The target is a putative reductase from Pseudomonadota: MNIILYGINNCDSVKKARQWLAAQAIEHQFIDFKKQAPDENLIRQWLEQIELAQVLNKRSSTWRGLSIEEQAQAETTSGAIALMMQYPNLIKRPLLQHAGGIALGFDAALYTQLFCE

The starting binder is an antibody Fv: VH: EVQLQESGPSLVKPSQTLSLTCSVTGDFVILSSWSWIRKFPGNKLEYMGYIDYRGSAYYHPSLKSRISITRDTSKNQYYLQLNSVTTEDTATYYCARRPLRYWGQGTSVTVSS VL: DIVLTQSPATLSVTPGDSVSLSCRASQSVVDYLHWYQQKSHESPRLLIKYASERASGIPSRFSGSGSGTDFTLSINSVETEDFGMYFCQQSRTWLYTFGGGTKLEIK

Heavy and light chain residues carry the prefixes H: and L: and are numbered sequentially along each chain; target residues have no prefix. The heavy chain's CDR-H1 lies on a largely nonpolar patch that includes Gly100 to Ala103, Leu110 and Leu114. CDR-H3 faces acidic Glu48 and Glu51, while the light chain reaches Arg44, Glu48 and Glu75 to Thr77. All structures and binding effects here are computed predictions, not measurements. Each candidate is compared with the parent, the best design up to that point.

What do H:Phe28Trp and L:Tyr96Phe do to the starting design? They are predicted to be helpful, and this candidate becomes the parent. The larger ring keeps Leu114 and trades His98 and Gly100 for Ala99, while L:Phe96 lacks the hydroxyl that hydrogen-bonded to Glu51. That bond seems dispensable, though neither change can be credited alone.

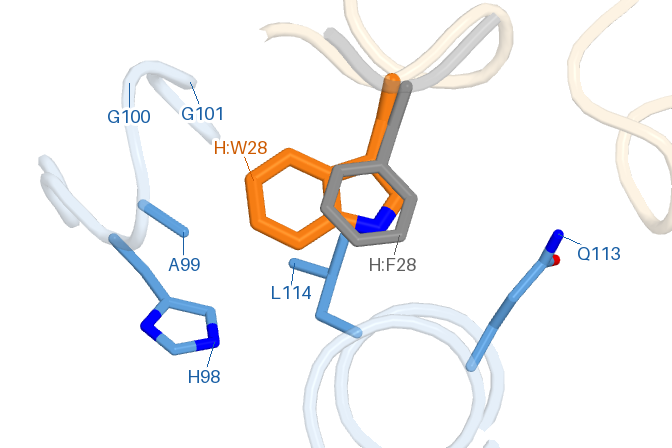
H:Phe28Trp near His98, Ala99 and Leu114, with the old side chain gray, the new one orange and target residues blue. Each close-up shows one of several predicted models, with close polar atoms joined by dashes; only those that persist from model to model count as bonds in the text.

How do H:Trp28Ser, L:Val30Gly and L:Ser52Asp fare? The trio is predicted to be very damaging. Serine gives up Ala99 and Leu114, glycine lets go of Thr76, and L:Asp52 finds no partner. H:Leu31 also slips off Gly101, Ile102 and Leu110, so lost nonpolar contact is a likely cause.

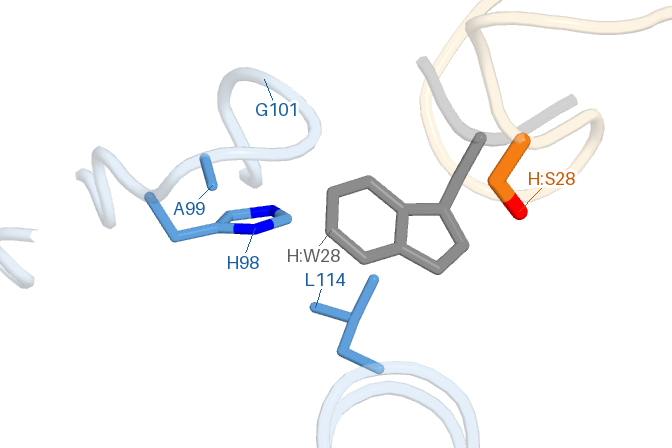
H:Trp28Ser beside His98, Ala99 and Leu114.

What follows from H:Arg98Lys with L:Arg92Val? They are predicted to destabilize the complex severely, and no reliable binding mode emerges. In the parent, H:Arg98 forms a salt bridge with Glu51, whereas L:Arg92 only grazes Glu75. Lysine keeps the charge but may not reproduce arginine's broad hydrogen-bonding group.

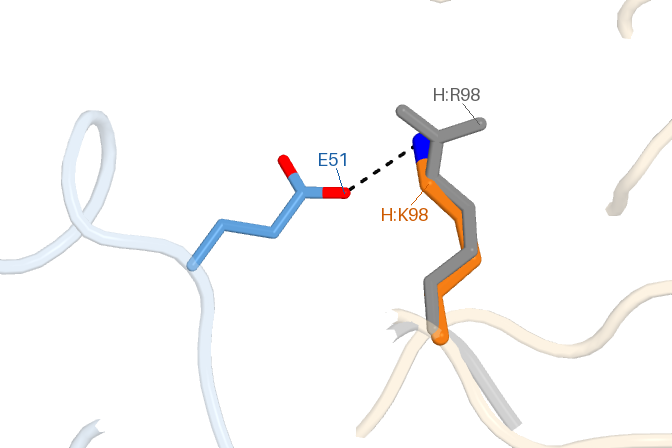
H:Arg98Lys beside Glu51.

What about H:Trp28Arg with L:Tyr32Val? This candidate is far inferior by the score. Arginine replaces ring contacts at Ala99 and Leu114 with a hydrogen bond to the Gln113 backbone, probably a poor trade on a nonpolar surface. Valine loses tyrosine's hold on Glu75 and Thr77, and neighboring L:Asp31 loses its hydrogen bonds to Thr77.

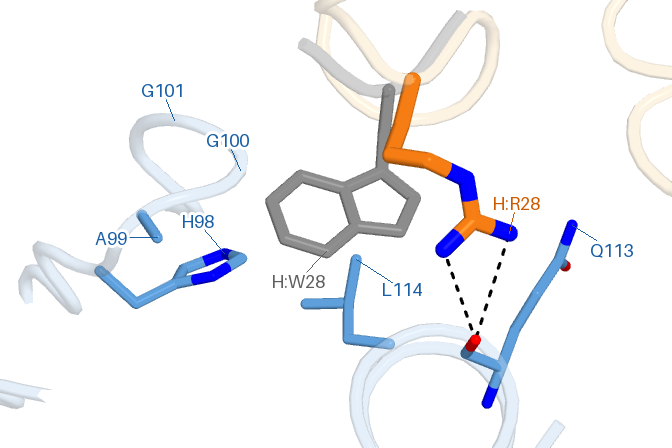
H:Trp28Arg with Ala99, Gln113 and Leu114.

Where do H:Leu31Trp and L:Asp31Ser lead? The pair is predicted to be strongly harmful, leaving the binder without a dependable placement. The parent's leucine nestles among Gly101, Ile102, Ala103, Leu110 and Leu114, and its aspartate hydrogen-bonds to Thr77. Two anchors are altered at once, and either could be responsible.

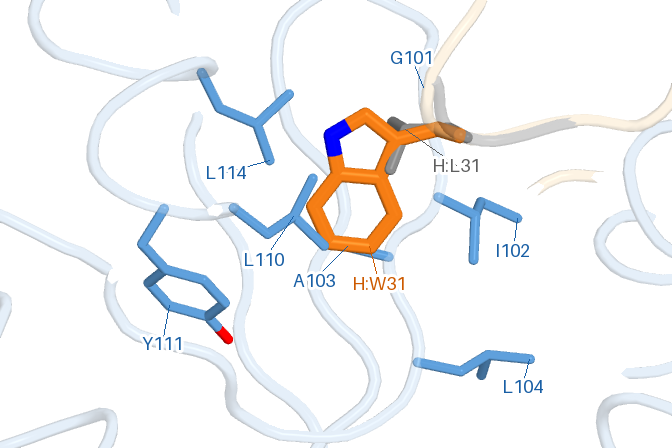
H:Leu31Trp, laid onto the parent's pose, near Ile102, Ala103, Leu110 and Leu114.

How does the target take H:Leu31Ile with H:Ser32Tyr? Heavy damage to binding is predicted. Isoleucine retains only Leu114 of leucine's partners, perhaps because it branches nearer the backbone. Tyrosine gains Gln49, Ile50 and a hydrogen bond to the Ile102 backbone, but H:Arg97 loses its bond to the Glu48 backbone.

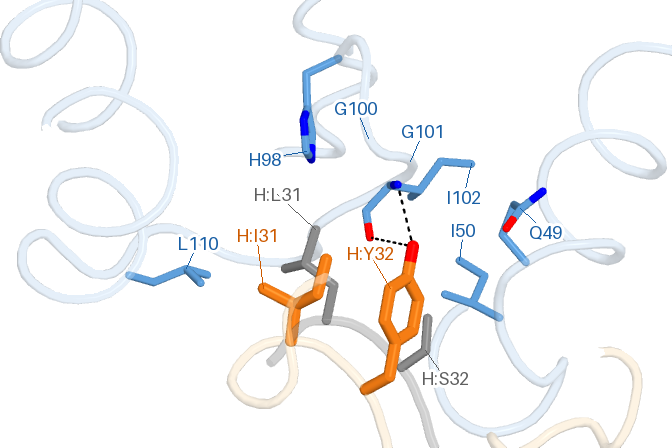
H:Leu31Ile and H:Ser32Tyr near Gln49, Ile50, Ile102 and Leu110.

What happens with H:Ser33Pro and L:Tyr50His? The candidate is inferior by the score. Histidine stays against Thr77 and adds a hydrogen bond, although L:Tyr32 loses contact there. Proline, like serine, only brushes the target. The contacts do not clearly explain the decline; proline may constrain the loop unfavorably.

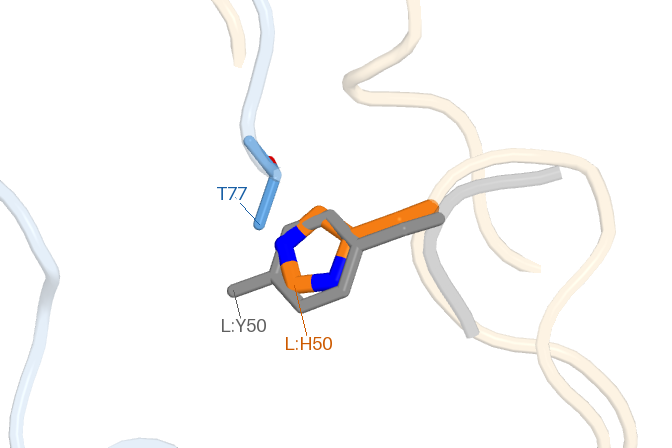
L:Tyr50His beside Thr77.

What is the effect of H:Asp27Asn with H:Arg54Lys? They are predicted to stabilize the complex, and both pass into the new parent. Aspartate merely skimmed Gly100 and Gly101, but asparagine, whose amide can donate a hydrogen bond, engages the Gly100 backbone. H:Trp28 adds a backbone-to-backbone bond to the same glycine. Position 54 stays clear of the target, so asparagine is the likelier contributor.

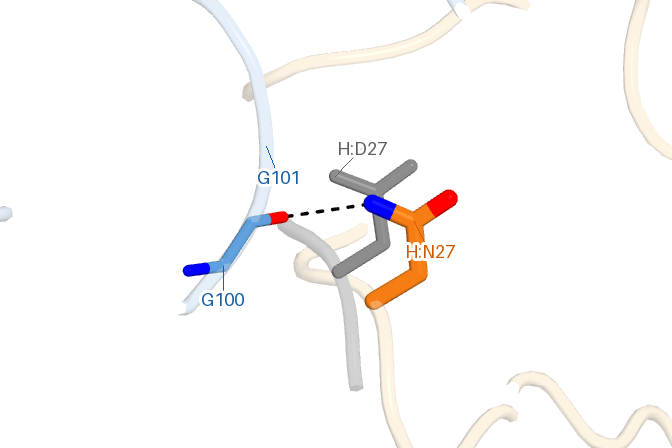
H:Asp27Asn beside Gly100 and Gly101.

How do H:Arg97Phe and L:Asp31Trp compare with that parent? They are predicted to be highly damaging, and the modelled arrangement becomes uncertain. Arginine had hydrogen-bonded to the Glu48 backbone, and aspartate to both the side chain and backbone of Thr77. Bulky rings are probably poor substitutes at these polar contacts.

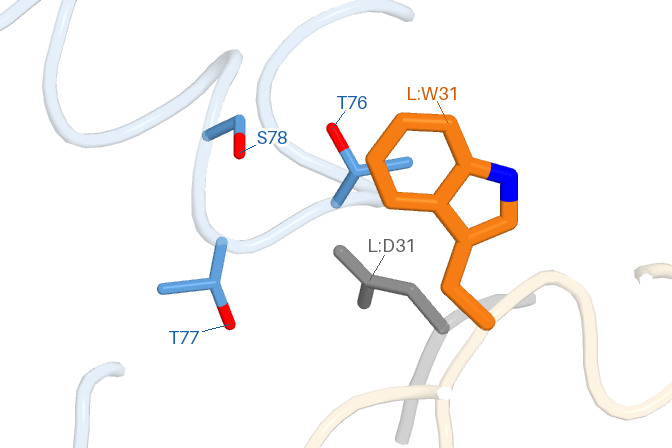
L:Asp31Trp near Thr76, Thr77 and Ser78.

What comes of H:Asn27Asp with H:Trp28Ser? A large destabilization is predicted. Position 27 loses its hydrogen bond to Gly100. Serine preserves the backbone bond at position 28 but abandons the ring's contacts with His98, Gly100 and Leu114, suggesting that this bond alone is not enough.

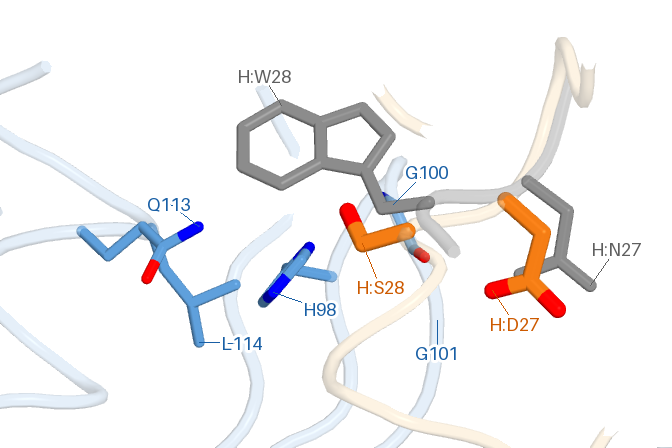
H:Trp28Ser and H:Asn27Asp near His98, Gly100 and Leu114.

And H:Tyr53Trp with H:Arg97Tyr? By the score, this candidate is much inferior. Tryptophan rests on Gln54 as tyrosine did. At position 97 the hydrogen bond moves from the backbone of Glu48 to that of Gln49, and H:Asn27 loses its bond to Gly100. Removing a positive charge near the glutamates may be costly.

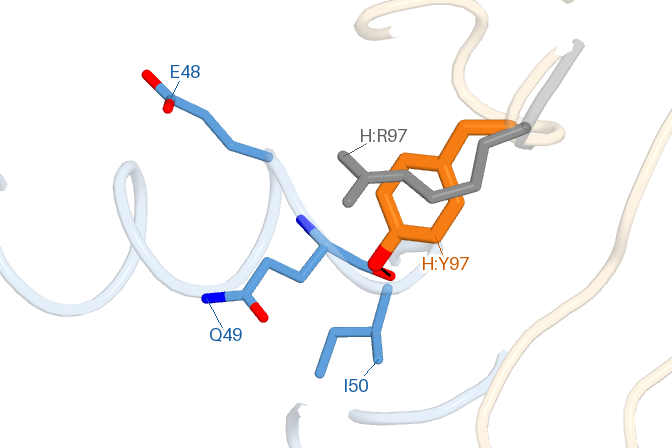
H:Arg97Tyr beside Glu48, Gln49 and Ile50.

What do H:Leu31Asn and L:Lys49His bring? The combination is predicted to be very harmful. Asparagine hydrogen-bonds to the Ile102 backbone but keeps only Leu114 of the former nonpolar contacts. Histidine, usually uncharged, touches Glu48 without lysine's salt bridge. New hydrogen bonds from H:Arg97 and H:Tyr102 to Gln49 apparently cannot compensate.

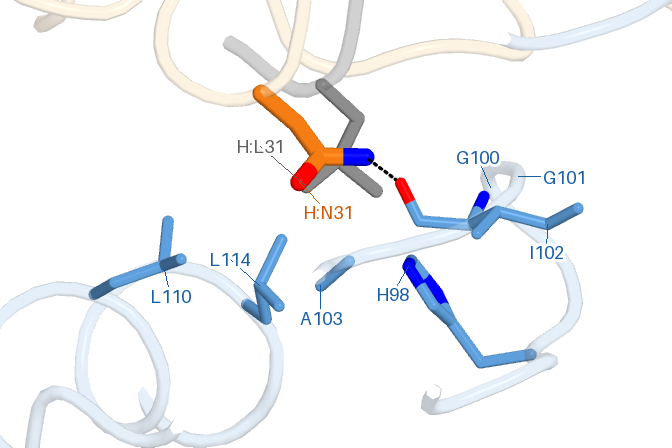
H:Leu31Asn among Ile102, Ala103, Leu110 and Leu114.

What results from H:Ser33Tyr, H:Tyr53Ser and L:Tyr32Gly? Together they are predicted to be advantageous, and all three enter the new parent. H:Tyr33 takes over the Gln54 contact that position 53 vacates, perhaps from a better angle. Glycine surrenders the Thr77 contact and the hydrogen bond to the Glu75 backbone, while L:Val30 settles against Glu75. L:Tyr32 thus looks expendable here; unlike in the valine candidate, L:Asp31 keeps its bonds to Thr77.

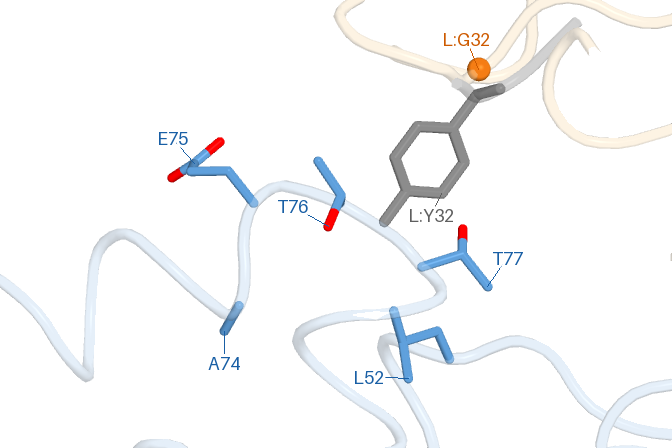
L:Tyr32Gly near Glu75, Thr76 and Thr77.

How do H:Asn27Asp and H:Trp28Ser behave in this parent? Again they are predicted to be severely damaging. Both hydrogen bonds to Gly100 disappear this time, and serine only skims Leu114, where tryptophan had covered His98, Gly100 and Leu114. The rearranged tyrosines do not appear to relieve the dependence on this stretch of CDR-H1.

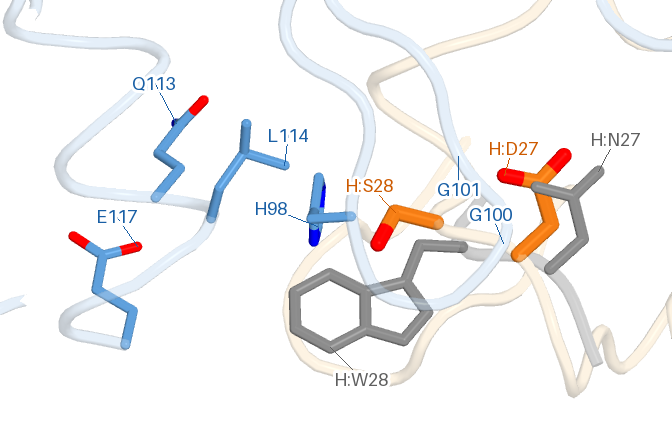
H:Trp28Ser and H:Asn27Asp with His98, Gly100 and Leu114.

What of H:Leu31Trp with H:Tyr33Asn? They are predicted to destabilize the complex greatly. Tryptophan reaches Leu96, His98 and Ile102 but leaves Gly100 and Leu110, and asparagine replaces the ring contact at Gln54 with a hydrogen bond. The contacts offer no clear explanation; the large ring may fit poorly despite its reach, or the tyrosine may be missed.

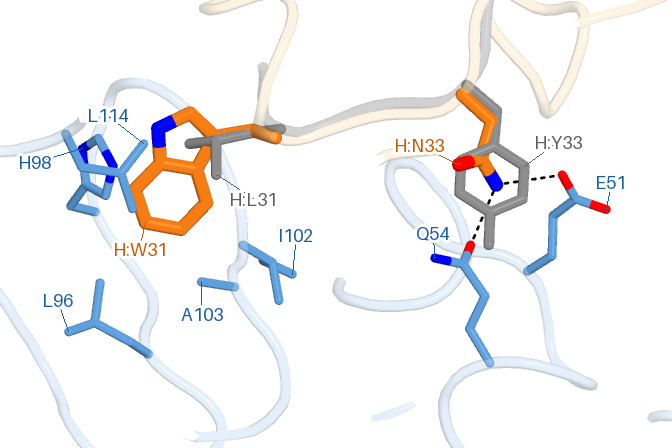
H:Leu31Trp and H:Tyr33Asn near Gln54, Leu96, His98 and Leu114.

The best design overall carries H:Asp27Asn, H:Phe28Trp, H:Ser33Tyr, H:Tyr53Ser, H:Arg54Lys, L:Tyr32Gly and L:Tyr96Phe. It is far superior to the start by the score, and its interface is modelled with confidence.

Its sequence is: VH: EVQLQESGPSLVKPSQTLSLTCSVTGNWVILSYWSWIRKFPGNKLEYMGYIDSKGSAYYHPSLKSRISITRDTSKNQYYLQLNSVTTEDTATYYCARRPLRYWGQGTSVTVSS VL: DIVLTQSPATLSVTPGDSVSLSCRASQSVVDGLHWYQQKSHESPRLLIKYASERASGIPSRFSGSGSGTDFTLSINSVETEDFGMYFCQQSRTWLFTFGGGTKLEIK

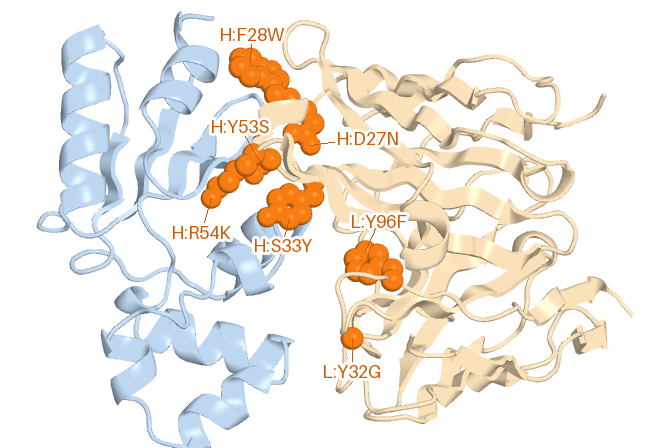
The whole final complex, with the target pale blue, the binder pale orange and side chains that differ from the start as orange spheres.

Because changes always came in groups, the lessons for single positions are inferences. On the nonpolar patch, the predictions favor a large aromatic at H:28, against His98 and Leu114, and leucine at H:31, against Ala103, Leu110 and Leu114, with H:Ile30 alongside. They also favor a hydrogen-bond donor such as asparagine at H:27 for the Gly100 backbone, and a tyrosine at H:33 for Gln54.

Across the polar side, the predictions favor keeping H:Arg97 at the Glu48 backbone, H:Arg98 paired with Glu51, L:Lys49 paired with Glu48, and L:Asp31 hydrogen-bonded to Thr77. Salt bridges from L:Glu53 to Arg44 and from L:Arg92 to Glu75 complete the modelled interface. The predictions argue against small or charged side chains at H:28, against polar, bulkier or differently branched replacements for H:Leu31, and against aromatic rings at H:97. On this target, an added hydrogen bond does not appear to repay lost nonpolar contact or a broken salt bridge.